The target is a PhzF family phenazine biosynthesis protein from Hyphomicrobiales.

Target sequence: MRRYAYETVDVFTETRFGGNQLAVFTDARGLSDAEMQSLAAEMNYSETTFVLPPADPANTARVRIFTRTHEMPFAGHPNVGTAFVLARHGRDSGGVLRFEEIAGLVTVKVASDAAGEITGATIAAPQPLSTGVALPAEAIAACAGLKPEDVLVSRHKPIRASVGVFFVLAEVAPEALARATPDLTQFRALRDATPGLEGRLSLFLYVRDGQSIRARMFAPISGTWEDPATGSASATLAALLLSIDGCDSATFTLTQGAEMGRPSLLQITARREADGIRATVGGSCVPVFRGEALL

Starting binder: DDFSFDDFDLSPEERERNKEQAMRNFDEFLSGADPEFKAEFMSMMEDYFDSGFDALEDFMNSEDGQEFFEELRRQR

In silico complex, binder last:
């Protein structure tokens, strides 16, 4: 009987049973592709990661990522949870982990509290801030089932922006965020009327109160009615707000997914660099289960 | 300010090596696929890689990306 240790974590939360679930098999040597897929299906989380020795000994590990039904060639959000687990086993190098994935190398930095305990992890957005077209508040309101006056424009008009992937960022009135719901017909109409959107419309609605942000992300054209935790959009927003505020650096705490019943907490930073405004996104993780799979 | 982008960033030489390794990994990942499908996918991945990983994530979540996973599953 072969035994494979695993740990589960809730990612983007400071308390158990929030955020996103992740299972991590910390030493997957000897598992076949079919066995990895069966284990991911057995876990029944959105993703499960399998940690293997790196090809380059300068890197931390090779990491394979499986959904319930297939392997993904890269990791977005599971890298935070995997780094958290591995760093708690002392596998970081000075708080840095480098994962070999099908789509390339991913660098992750872990965070520690005052007592030295690993609390979470952070990844950097791949590009500096760039901005594109501004969009009419009334069109954004229509896309979100809101009134035009619910979309606030004093800080900025709704605007296309990116730190790697483009989103339309729009500030809304505090009471409007919970009322928002995507309208696919209006999304398609705005996309079709606006060449500067380049055929895609992912809408990130937010409410800012100082350094605290509440957000929701709708991308119904792309098949995502609502996304519970959108790290790239959150990093983009941090960069945009820094640009508007005119500071050298900023840190924000962002919540997302509350309306979906799985609130997530993201830590986002932005900093002015020589080549533009760069951003990071990360969050806390909490361990839930430890166990062994028997094969 | 508790971090440096130096820990995240790759040098131009490291970035080129990373791209080359990723393309080899994709070649292996697609090793059971129809040759024309594989060639077109590899061309798309090179373009997306030059544009950043987030663009690749968008493809994998798109209708075309979903069709890719369904076809790959049928071949296995």
């Amino acid at each position: 009987m072969r035994r494979y240790a695993y740990e589960t974590v809730d990612v983007f939360t400071e308390t158990r049973f929030g955020g996103n679930q992740l299972a991590v098999f910390t030493d997957a040597r000897g598992l076949s592709d079919a066995e990895m897929q069966s284990l991911a299906a057995e876990m029944n989380y959105s993703e499960t990661t399998f940690v293997l020795p790196p090809a380059d000994p300068a890197n931390t590990a090779r990491v394979r990522i499986f959904t319930r039904t297939h392997e993904m060639p890269f990791a977005g959000h599971p890298n935070v949870g995997t780094a958290f687990v591995l760093a708690r086993h002392g596998r970081d190098s000075g708080g840095v982990l480098r994962f070999e994935e099908i789509a390339g190398l991913v660098t992750v930095k872990v965070a520690s509290d005052a007592a030295g305990e690993i609390t979470g992890a952070t990844i950097a957005a791949p590009q500096p801030l760039s901005t594109g077209v501004a969009l009419p508040a009334e069109a954004i309101a229509a896309c979100a089932g809101l009134k035009p006056e619910d979309v606030l424009v004093s800080r900025h008009k709704p605007i296309r922006a990116s730190v790697g992937v483009f989103f339309v960022l729009a500030e809304v009135a505090p009471e409007a965020l919970a009322r928002a719901t995507p309208d696919l017909t209006q999304f398609r109409a705005l996309r079709d009327a606006t060449p500067g959107l380049e055929g895609r419309l992912s809408l990130f609605l937010y409410v800012r109160d100082g350094q605290s942000i509440r957000a929701r992300m709708f991308a119904p054209i792309s098949g995502t009615w609502e996304d519970p935790a959108t790290g790239s959009a959150s990093a983009t927003l941090a960069a945009l707000l820094l640009s508007i505020d005119g500071c050298d650096s900023a840190t924000f705490t962002l919540t997302q997914g509350a309306e979906m019943g799985r609130p997530s907490l993201l830590q986002i930073t932005a900093r002015r660099e020589a080549d533009g405004i760069r951003a990071t996104v990360g969050g806390s993780c909490v361990p839930v289960f430890r166990g062994e799979a028997l094969l | 300010d508790d971090f440096s982008f130096d820990d995240f960033d790759l040098s131009p030489e490291e970035r080129e090596r990373n791209k080359e390794q990723a393309m080899r990994n994709f070649d292996e990942f697609l090793s059971g696929a129809d040759p024309e499908f594989k060639a077109e996918f590899m061309s798309m991945m090179e373009d997306y890689f030059d544009s950043g990983f987030d663009a690749l994530e968008d493809f994998m979540n798109s209708e075309d990306g979903q069709e890719f996973f369904e076809e790959l599953r049928r071949q296995r």

All structures and binding effects here are computed and scored by a model, not measured.

## Candidate 1: F3D

The starting binder is the first template. Its Phe3, in the N-terminal loop, lies against target Arg271 and Thr280 and makes a backbone hydrogen bond to Arg271. F3D is predicted to impair binding. The model cannot place the candidate reliably. Aspartate could in principle pair with the arginine, but charge seems a poor substitute for the ring's packing.

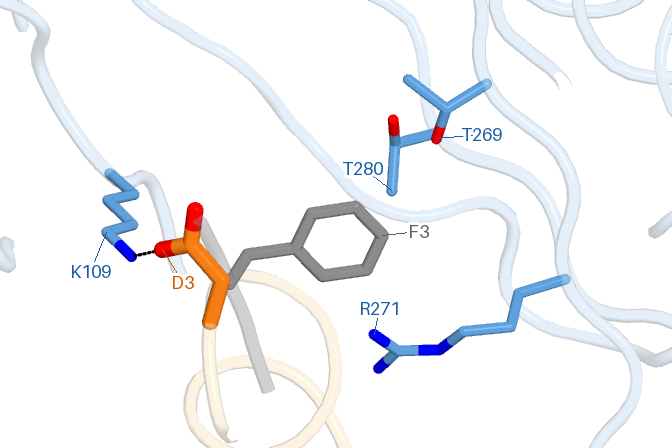
F3D, with the old side chain gray, the new one orange, and target Lys109, Thr269, Arg271 and Thr280 blue. Dashes in these pictures mark polar contacts in a single prediction; some don't hold up in repeat predictions, and the text doesn't count them.

## Candidate 2: F3S

F3S replaces the same ring, on target Arg271 and Thr280, with a small, neutral side chain. Predicted affinity decreases. Again no dependable pose emerges, suggesting that loss of the ring, more than added charge, explains both results.

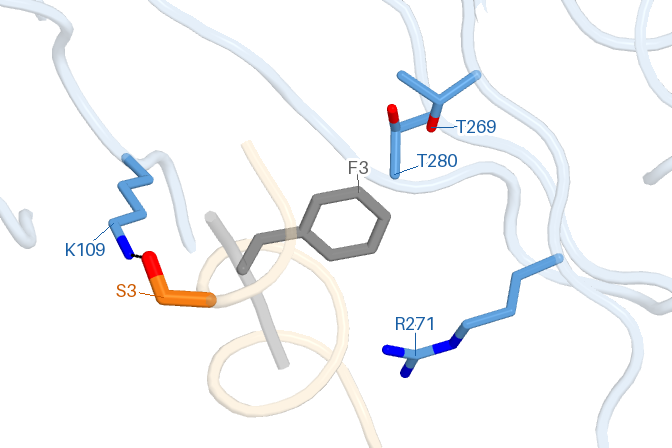
F3S beside target Arg271 and Thr280.

## Candidate 3: F3W/D7W/S51A

Binder Phe3 grows to tryptophan, as does loop residue Asp7, which touches target Val96 and forms a salt bridge with Lys109. Ser51 in helix 2, whose backbone hydrogen-bonds to target Gln127, becomes alanine. The candidate is inferior by the score, and its placement is uncertain. Excess bulk or the missing salt bridge could be responsible, but the three effects cannot be separated.

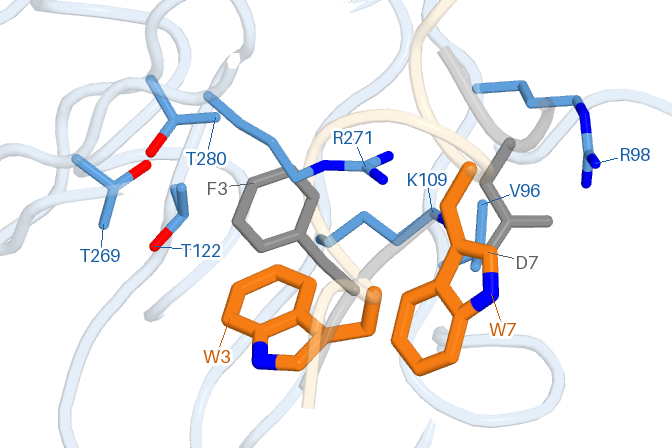
F3W and D7W among target Val96, Lys109, Arg271 and Thr280.

## Candidate 4: F3H/F53L/L56M

Histidine at binder position 3 accompanies two replacements in the loop before helix 3. There Phe53 rests on target Ala103 and Gly104, while Leu56 grazes target Phe74 and Ala103. Predicted affinity falls. No trustworthy pose is available to explain why, though every candidate lacking Phe3 has lost ground, which points to a preference for phenylalanine.

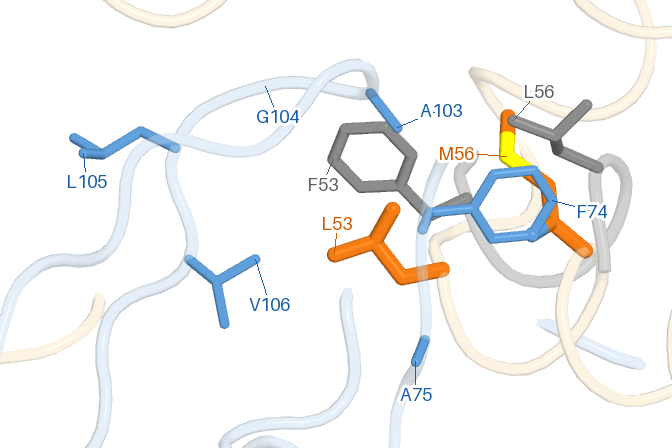
F53L and L56M near target Phe74, Ala103 and Gly104.

## Candidate 5: F26Y

F26Y adds a hydroxyl to a helix 1 ring that nestles against target Pro73, Ile102 and Ala103. This replacement is predicted to impair binding and leaves the complex poorly defined. The patch is nonpolar, so it probably offers the hydroxyl too little room or no hydrogen-bond partner.

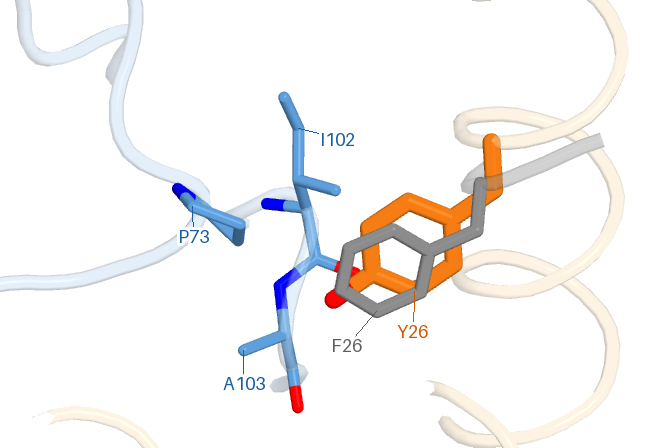
F26Y against target Pro73, Ile102 and Ala103.

## Candidate 6: F5L/A22T/F69Q

Binder Phe5, in the N-terminal loop, contacts target Ala124, Arg271, Glu273, Arg278, Ala279 and Thr280. Ala22 in helix 1 meets target Ala103, and Phe69 in helix 4 meets target His70. With all three replaced, predicted affinity decreases, and the model finds no convincing arrangement. Giving up two aromatic rings is a plausible cause, although threonine may also crowd position 22.

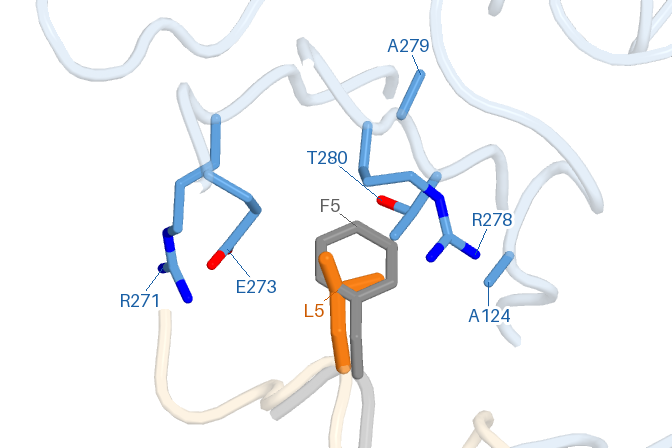
F5L amid target Ala124, Arg271, Glu273, Arg278 and Thr280.

## Candidate 7: D1E/F5H/D58N

Binder Asp1 forms a salt bridge with target Arg271, Phe5 fills the site around target Ala124 and Ala279, and Asp58 in helix 3 touches target Val165. By the score, the combination is inferior, so the starting binder remains the template. The new contacts are unresolved. Polar histidine in the well-packed Phe5 site is a likely culprit, but it is not tested alone.

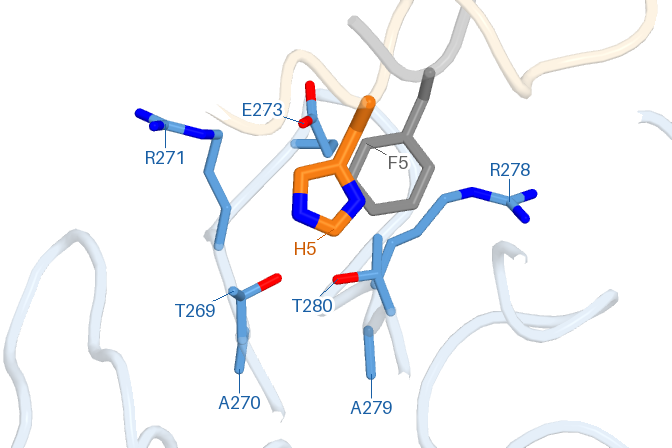
F5H with target Arg271, Glu273, Arg278, Ala279 and Thr280.

## Candidate 8: F29Y/D58W/M60F

Phe29 in helix 1 leans on target Glu71 and Ile102. In helix 3, Asp58 touches target Val165, and Met60 touches target Met72 and Pro73. Predicted affinity rises with the three replacements, and this candidate becomes the template.

The binder shifts on the target. Trp58 now spreads across target Ala125, Pro126, Gly231, Ser232, Ala235 and Val281. Phe60 meets target Pro73, Phe74 and Ala103, and Tyr29 meets target Pro73 and Ile102. Binder Phe53 leaves target Ala103 and Gly104 for Pro126, and binder Ala22 loses its packing against Ala103. Binder Asn61 and Ser62 reach target Phe74 and Val165, respectively. Burying a large indole on a mostly nonpolar surface may drive the gain, but the credit belongs to the set.

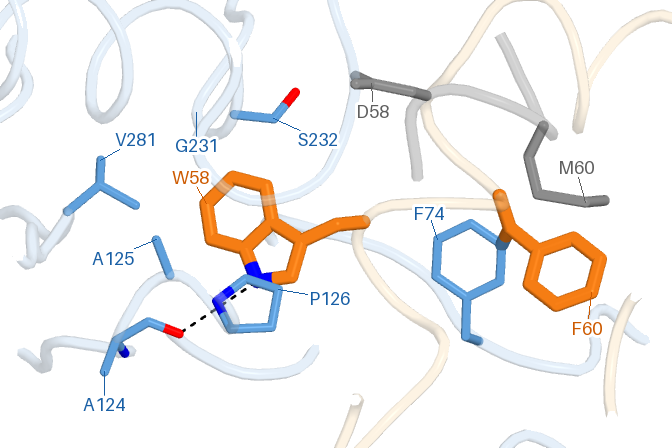
D58W and M60F near target Phe74, Pro126, Ser232 and Val281, with the old binder laid onto the new pose.

## Candidate 9: L10K

Leu10, in the binder's N-terminal loop, sits against target Leu105. With lysine there, predicted affinity falls sharply, and no reliable pose remains. The leucine pair probably forms a hydrophobic contact that holds the loop down and tolerates a charge poorly.

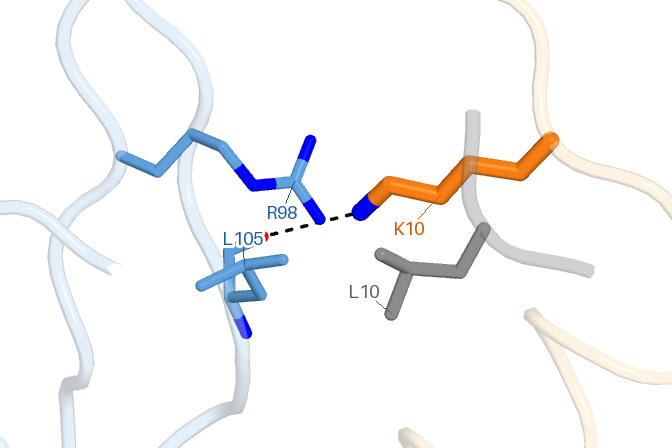
L10K beside target Arg98 and Leu105.

## Candidate 10: F5G/D7Q/E63M

Binder Phe5 occupies its site by target Ala124 and Ala279, while Asp7 touches target Val96 and pairs with Lys109. Glu63 in helix 4 contacts target Arg200, Leu201 and Ser222, hydrogen-bonding to the Leu201 backbone. The replacements are predicted to impair binding severely. The candidate cannot be positioned with confidence. It gives up a ring, a salt bridge and a hydrogen-bond acceptor together, and any of these might matter.

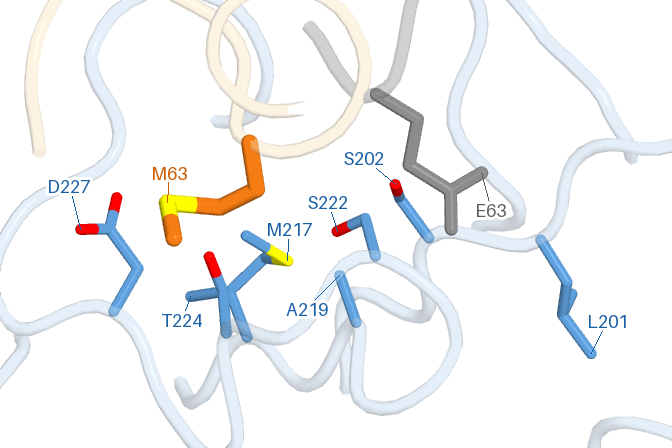
E63M near target Leu201, Ser202 and Ser222, with the candidate laid onto the template's pose.

## Candidate 11: Y48F

Y48F removes the hydroxyl from a helix 2 residue that only brushes target Gly164. Predicted affinity decreases. Phe48 makes no lasting contact with the target. Binder Leu56 takes over from Phe60 against target Ala103, and binder Arg73 reaches target His70. These small changes do not clearly explain the loss.

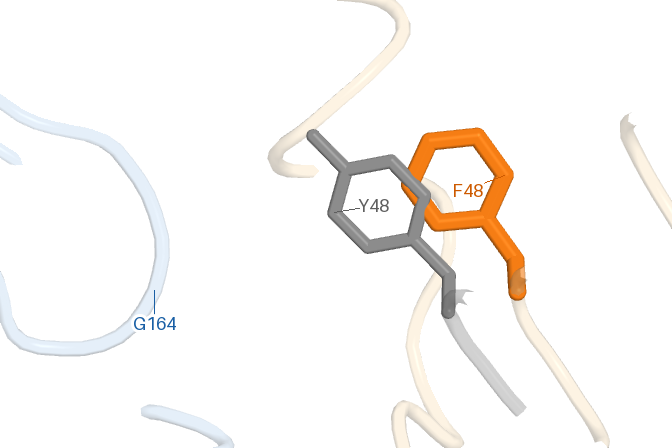
Y48F beside target Gly164.

## Candidate 12: D9S/L10A/E57R

In the N-terminal loop, Asp9 forms a salt bridge with target Arg278, and Leu10 touches target Leu105. Glu57 in helix 3 lies along target Phe74. This candidate is far inferior by the score and has no well-defined pose. Shortening Leu10 may cost the same hydrophobic contact as L10K, though the lost salt bridge and the charge reversal could contribute.

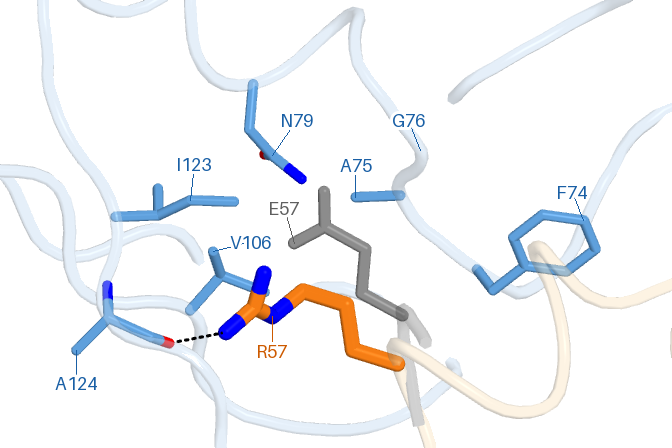
E57R near target Phe74, Ala75 and Gly76.

## Candidate 13: N61E

N61E puts a longer, acidic side chain in helix 3, where Asn61 rests on target Phe74. Predicted affinity increases greatly, making this the new template.

Glu61 contacts target Ala75 and hydrogen-bonds to the backbone of Gly76. Binder Trp58 trades target Gly231 for Phe74, which binder Phe60 releases. In helix 4, Glu63 gains a hydrogen bond to the target's Ser202 backbone, and Phe69 settles against target His70. The extra reach likely lets the carboxylate accept a bond from a backbone NH, seating the neighboring contacts better too.

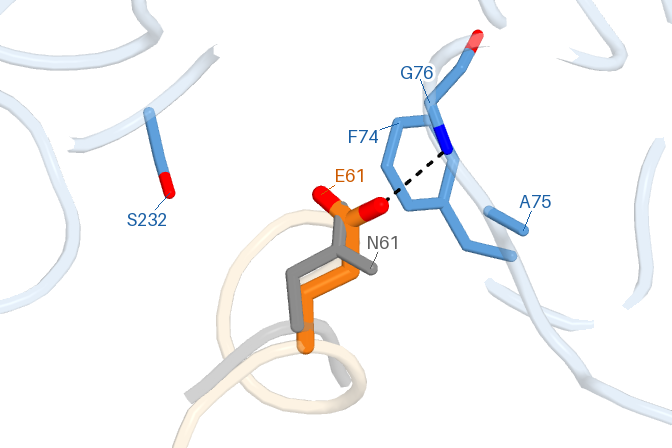
N61E with target Phe74, Ala75, Gly76 and Ser232.

## Candidate 14: A22G/A55Q/D64E

Ala22 in helix 1 lightly touches target Ile102, Ala103 and Gly104, and loop residue Ala55 skims target Ala103 and Leu105. Asp64 in helix 4 forms a salt bridge with target Arg200. After these replacements, predicted affinity falls steeply.

Glu64 still touches target Arg200 but loses the salt bridge, and Gly22 and Gln55 make only glancing contacts. Binder Glu63 and Gln66 lose hydrogen bonds to the target's Ser202 backbone and Ser222, respectively, and binder Asn18 stops packing against target Gly104. Binder Trp58 gains target Ile123, and Phe60 regains target Phe74. A loosened polar network on helix 4 may outweigh those gains, and glycine may also destabilize helix 1.

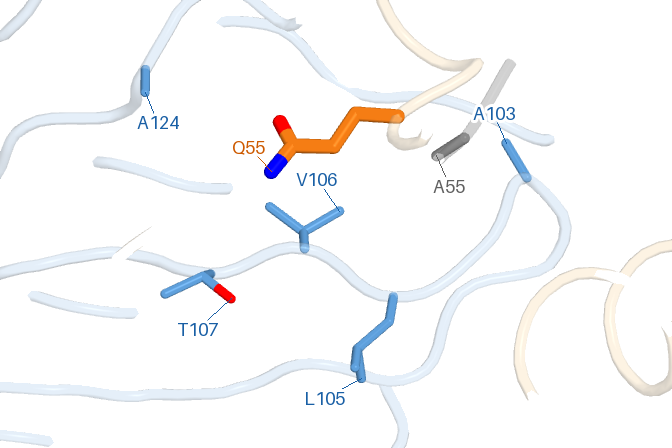
A55Q near target Ala103, Leu105, Thr107 and Ala124.

## What the target wants

The best design overall is candidate 13, which carries F29Y/D58W/M60F/N61E and has far higher predicted affinity than the starting binder.

Final binder: DDFSFDDFDLSPEERERNKEQAMRNFDEYLSGADPEFKAEFMSMMEDYFDSGFDALEWFFESEDGQEFFEELRRQR

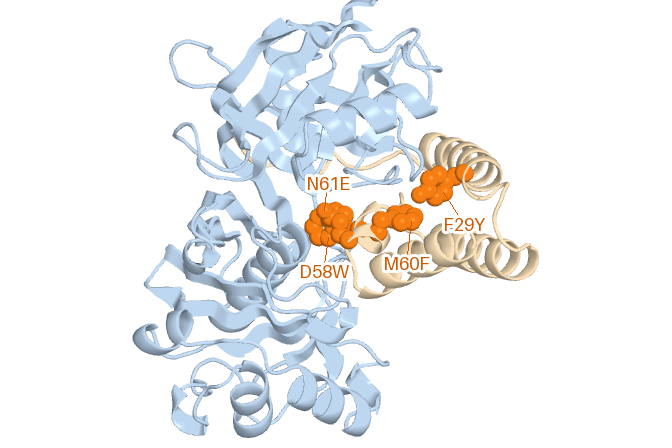
The final complex, with the target pale blue, the binder pale orange and the F29Y/D58W/M60F/N61E side chains as orange spheres.

The predictions favor aromatic packing supported by precisely placed acids. The clearest gain comes from binder Glu61, which reaches the target's Gly76 backbone. Binder Tyr29, Trp58 and Phe60 are favored as a group, with tryptophan on the surface around target Pro126 and Val281 and the other two beside target Pro73.

Single replacements argue for keeping the binder's nonpolar Phe3, Leu10 and Phe26, and also Tyr48, for unclear reasons. Combined replacements give weaker support to binder Phe5, to Glu63 against the target backbone, and to Asp7, Asp9 and Asp64 opposite target Lys109, Arg278 and Arg200. The predictions disfavor small or charged side chains at the hydrophobic anchors of the N-terminal loop, and even an added hydroxyl on Phe26.